# Reading a minibinder interface on a folate pathway enzyme

The target was 2-amino-4-hydroxy-6-hydroxymethyldihydropteridine pyrophosphokinase from Cytophagales, an enzyme of folate biosynthesis. The site combined one face of a helix, neighboring strands and the end of the chain.

Target sequence: MTGIYLLLGTNLGNKTKNLEKVIELLVANRVAIRRESSIYETAAWGIEDQPSFLNQVIEIETSRTPEKLLELLQQIESNMGRVKKIKWGERLIDIDILYFGDTIVDQEKLKIPHPEIQNRRFTLEPMVEIIPELVHPVLSLSQSEMLRACEDKLEVKHYEPVI

The 83-residue helical minibinder began as: SVFEENSKILVEVKKKKRELAEIAKKDPEAKAIAKEIRALFKEQKKLVKKGKHNIGYQKKQQVVLKKMYKILKKALKKFRKQQ

None of these binders was made or assayed; structures and binding effects alike were predicted. Each round applied one swap to the running best, and only improvements were carried forward.

## The charged stretch of helix 1

In round 1, per the model, K17→Y probably impaired recognition of the target. Binder K17, on helix 1, had rested against I163, the target's last residue. The tyrosine variant could not be placed reliably, so contacts offered no explanation, and the starting design remained the running best.

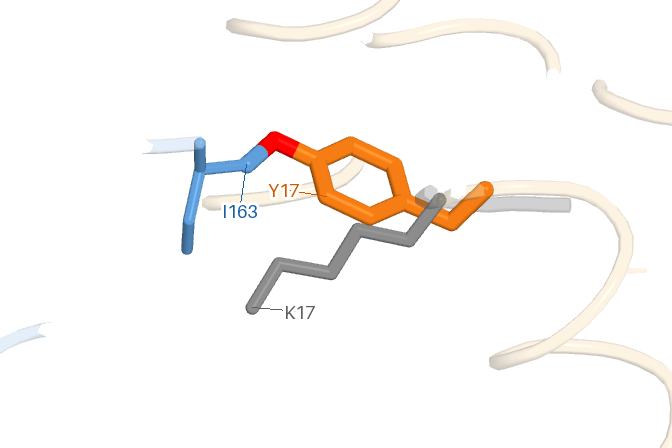
Binder swap K17→Y beside target I163, with the old side chain gray, the new one orange and target residues blue. Each close-up shows one of several predicted models, with close polar atoms joined by dashes; the text follows the consensus of the predictions, so the two can differ.

In round 2, the R18→I variant was predicted to bind far worse and was dropped. Binder R18 had hydrogen-bonded to target T16, leaned on target K17 and formed a salt bridge with target E20. The variant's position was uncertain, but a short hydrocarbon side chain could supply neither polar interaction, a likely reason for the loss.

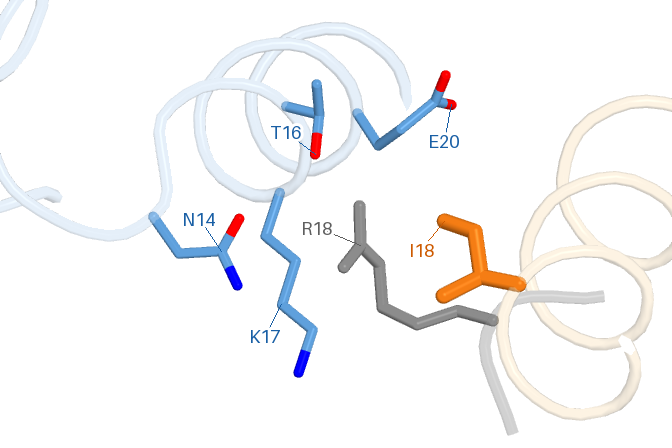
Binder swap R18→I with target N14, T16, K17 and E20.

Following K14→R in round 3, the complex showed improved predicted binding, and the swap was kept. Like lysine, arginine lay against target E20 and paired with target E36; its broad guanidinium group may have suited these acids better. Elsewhere, binder A34, V48 and K52 lost contacts with target I163, R35 and E133, respectively, so contacts alone did not explain the gain.

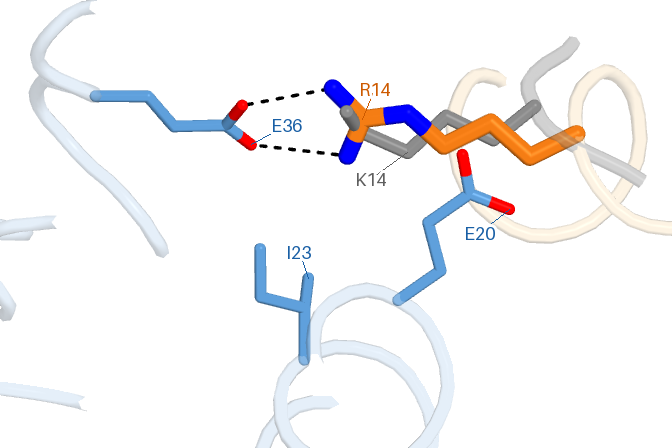
Binder swap K14→R with target E20, I23 and E36.

## Polar contacts from helix 1 and the loop

When S7→Q was made in round 4, predicted binding went down sharply, so serine stayed. Binder S7, early in helix 1, had touched target V27 and hydrogen-bonded to the backbone of target I33. No dependable arrangement emerged for glutamine, which could form hydrogen bonds but was perhaps too long for so close an approach.

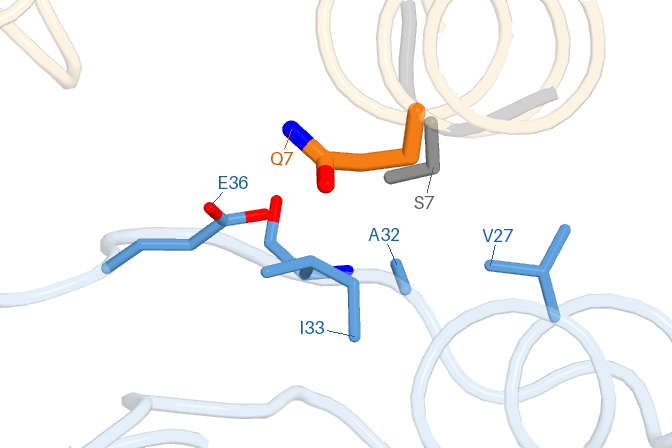
Binder swap S7→Q, laid onto the earlier design's pose, with target V27, A32, I33 and E36.

In round 5, the model indicated that R18→V probably impaired recognition severely, and the swap was discarded. In the running best, binder R18 had contacted target K17 and paired with target E20. The valine variant had no clear binding geometry; like isoleucine, valine presumably lacked the reach and charge needed here.

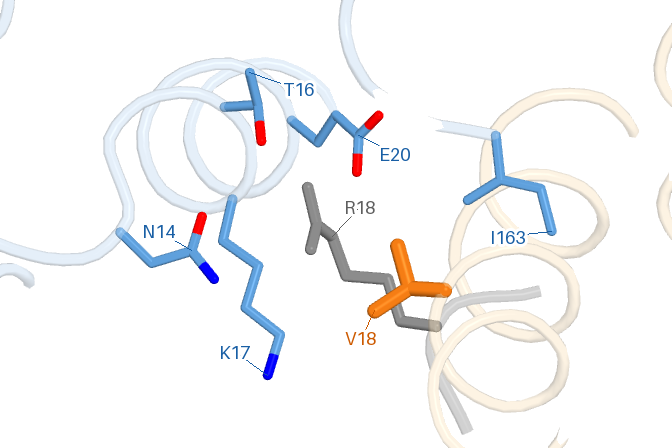
Binder swap R18→V with target T16, K17, E20 and I163.

The K52→A variant of round 6 was predicted to bind better and became the running best. Binder K52, in the loop after helix 2, had by then no stable partner on the target. Alanine settled against target R35, and binder H53 gained a hydrogen bond to target E59. Removing a long, positive side chain near target R34 and R35 may have let the loop sit more comfortably.

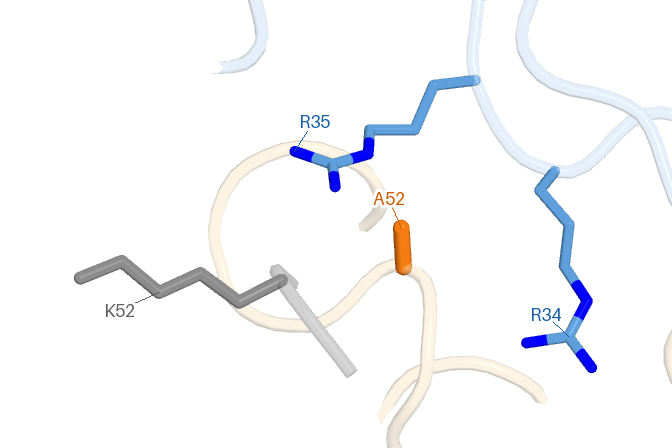
Binder swap K52→A with target R34 and R35.

With S7→V in round 7, computed binding fell steeply, and serine was again retained. The model could not settle on a placement for this variant. Valine was compact, but it was branched and had no hydroxyl to offer the backbone of target I33. Together with glutamine, it suggested that this position needed both small size and hydrogen bonding.

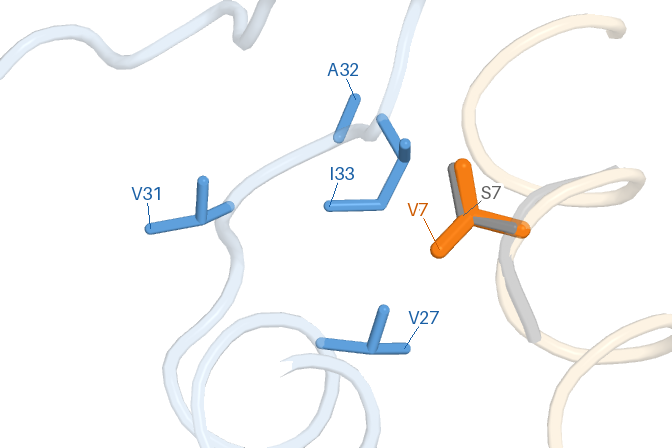
Binder swap S7→V, overlaid on the earlier design's pose, with target V27, V31, A32 and I33.

## The target's chain end and helix face

In round 8, per the model, K17→Y probably enhanced recognition, and it was carried forward. Binder K17 had only grazed target I163, whereas tyrosine packed against that residue and hydrogen-bonded to its backbone, although binder A21 lost contact with it. The same swap had fared worse in round 1, before the binder carried R14 and A52. Its value apparently depended on the surrounding design.

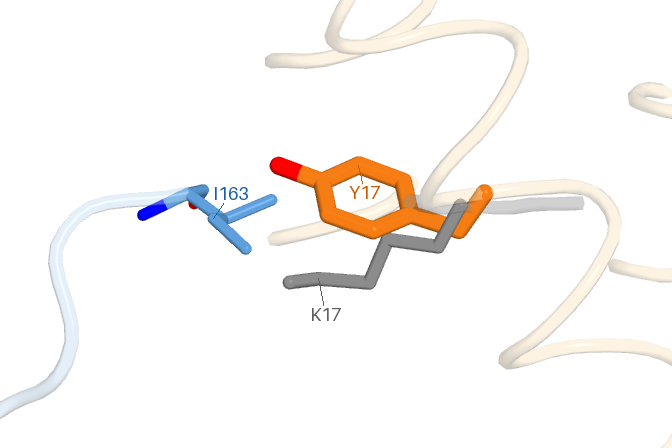
Binder swap K17→Y next to target I163.

The R18→K variant of round 9 was expected to bind far worse and was set aside. Lysine preserved the salt bridge to target E20 but lost the hydrogen bond to target T16 and the packing against target K17. A new backbone hydrogen bond from binder A52 to target R34 did not compensate. Charge alone thus seemed insufficient: arginine probably mattered because it engaged several neighbors at once.

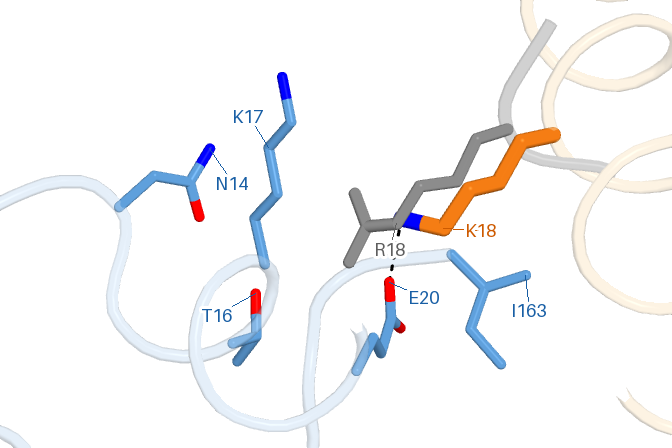
Binder swap R18→K with target T16, K17, E20 and I163.

Following V11→W in round 10, the complex showed greatly impaired predicted binding, and valine stayed. Binder V11 had nestled against E24 and V27 on the target's helix. The tryptophan variant yielded no trustworthy structure of the complex, but its large indole ring plausibly could not fit between the helices.

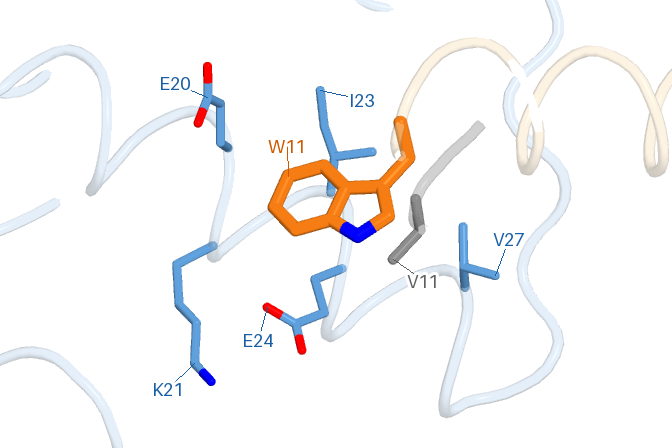
Binder swap V11→W with target E20, K21, I23, E24 and V27.

## The target's strands and the adjoining helix

When H53→N was made in round 11, predicted binding stayed about level, so histidine remained. From the loop, binder H53 had hydrogen-bonded to target R34 and E59 and also rested on that arginine. Asparagine kept only the hydrogen bond to target R34, while binder V11 picked up target I23. Histidine's additional contacts appeared to be dispensable or offset.

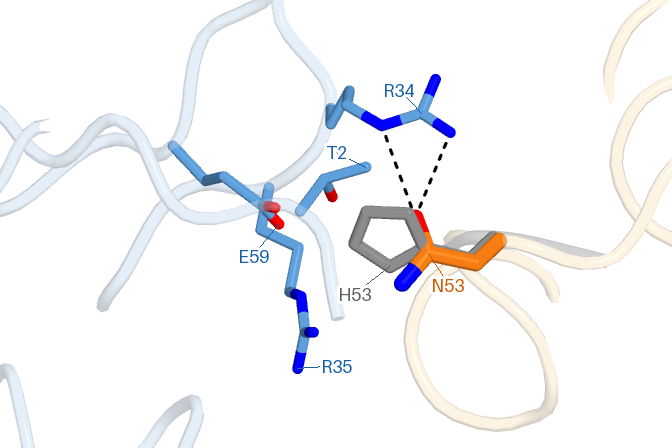
Binder swap H53→N with target T2, R34, R35 and E59.

In round 12, according to the model, F3→L probably enhanced recognition greatly, giving a new running best. Binder F3, near the start of helix 1, had contacted only target R34; leucine reached target A32 and E61 as well. Binder V11 gained contact with target I23, and binder A52 gained packing and a backbone hydrogen bond with target R34. The smaller, more flexible side chain may have fitted the strands better and helped the whole binder seat itself.

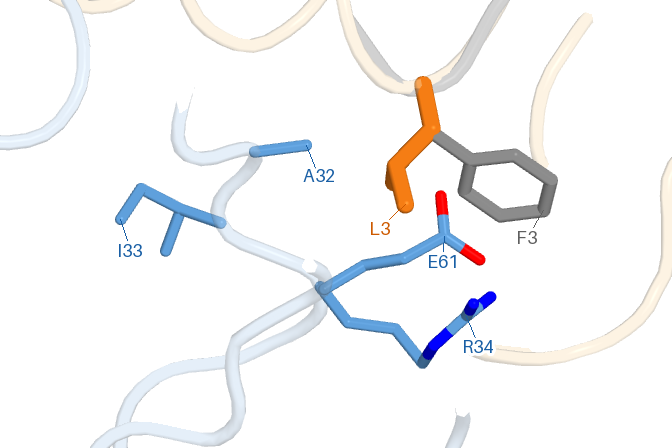
Binder swap F3→L with target A32, I33, R34 and E61.

The K15→R variant of round 13 was predicted to bind about as well and was not adopted. On helix 1, arginine retained lysine's salt bridge to target E24 but not its packing there. Binder V11 also lost target I23, and binder R18 its hydrogen bond to target T16. Either positive side chain seemed adequate here, unlike at binder position 18.

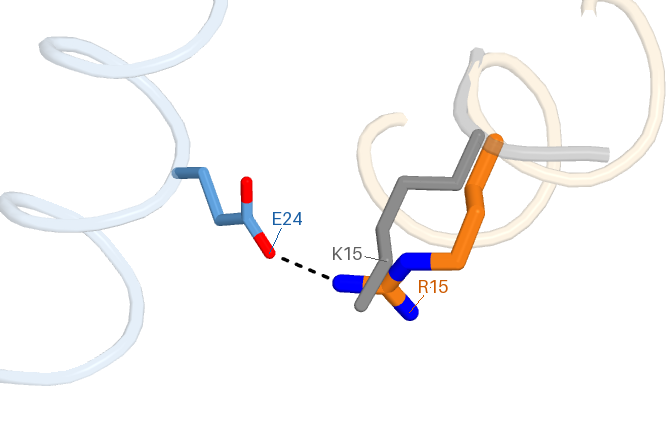
Binder swap K15→R with target E24.

Following A52→W in round 14, modelled binding was impaired, so alanine stayed. Tryptophan still lay against target R34 and R35, but the backbone hydrogen bond to target R34 disappeared. Binder H53 lost its packing on target R34 and its bond to target E59, and binder V11 lost target I23. The added bulk likely disturbed the loop's fit.

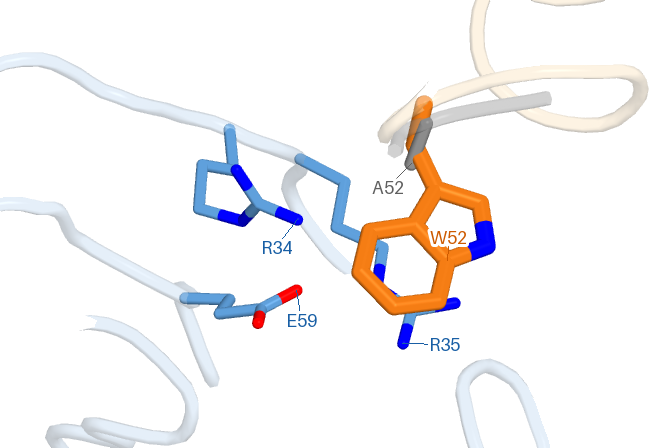
Binder swap A52→W with target R34, R35 and E59.

With K8→A in round 15, predicted binding essentially stayed put, and the running best was unchanged. Binder K8, on helix 1, had leaned on target V27, which alanine scarcely reached, and binder V11 lost contact with target I23. The lysine's contact apparently contributed little.

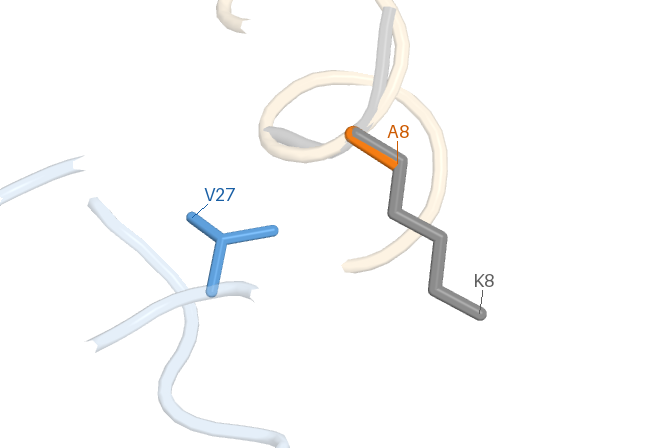
Binder swap K8→A with target V27.

## The interface as a whole

The overall best was the round 12 design, carrying F3→L, K14→R, K17→Y and K52→A. It was predicted to bind far better than the start, with a confidently modelled interface.

Final sequence: SVLEENSKILVEVRKKYRELAEIAKKDPEAKAIAKEIRALFKEQKKLVKKGAHNIGYQKKQQVVLKKMYKILKKALKKFRKQQ

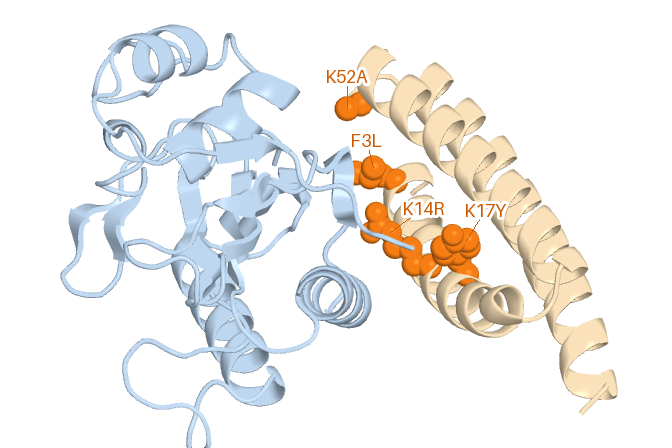
The whole final complex, with the target pale blue, the binder pale orange and side chains that differ from the start as orange spheres.

The predictions favored an interface carried mainly by binder helix 1. They called for arginine at position 18 to engage target T16, K17 and E20, serine at 7 to meet the backbone of target I33, and compact valine at 11 against target I23, E24 and V27. They also preferred leucine at binder position 3 on the strands, arginine at 14 facing target E36 and, once binder R14 and A52 were present, tyrosine at 17 against target I163. In the binder's loop, small alanine suited position 52 beside target R34 and R35.

The binder had more freedom at position 8 (lysine or alanine), 15 (lysine or arginine) and 53 (histidine or asparagine). The predictions argued against bulky side chains at 11 and 52, longer or nonpolar replacements for S7, and giving up R18, even for another positive residue.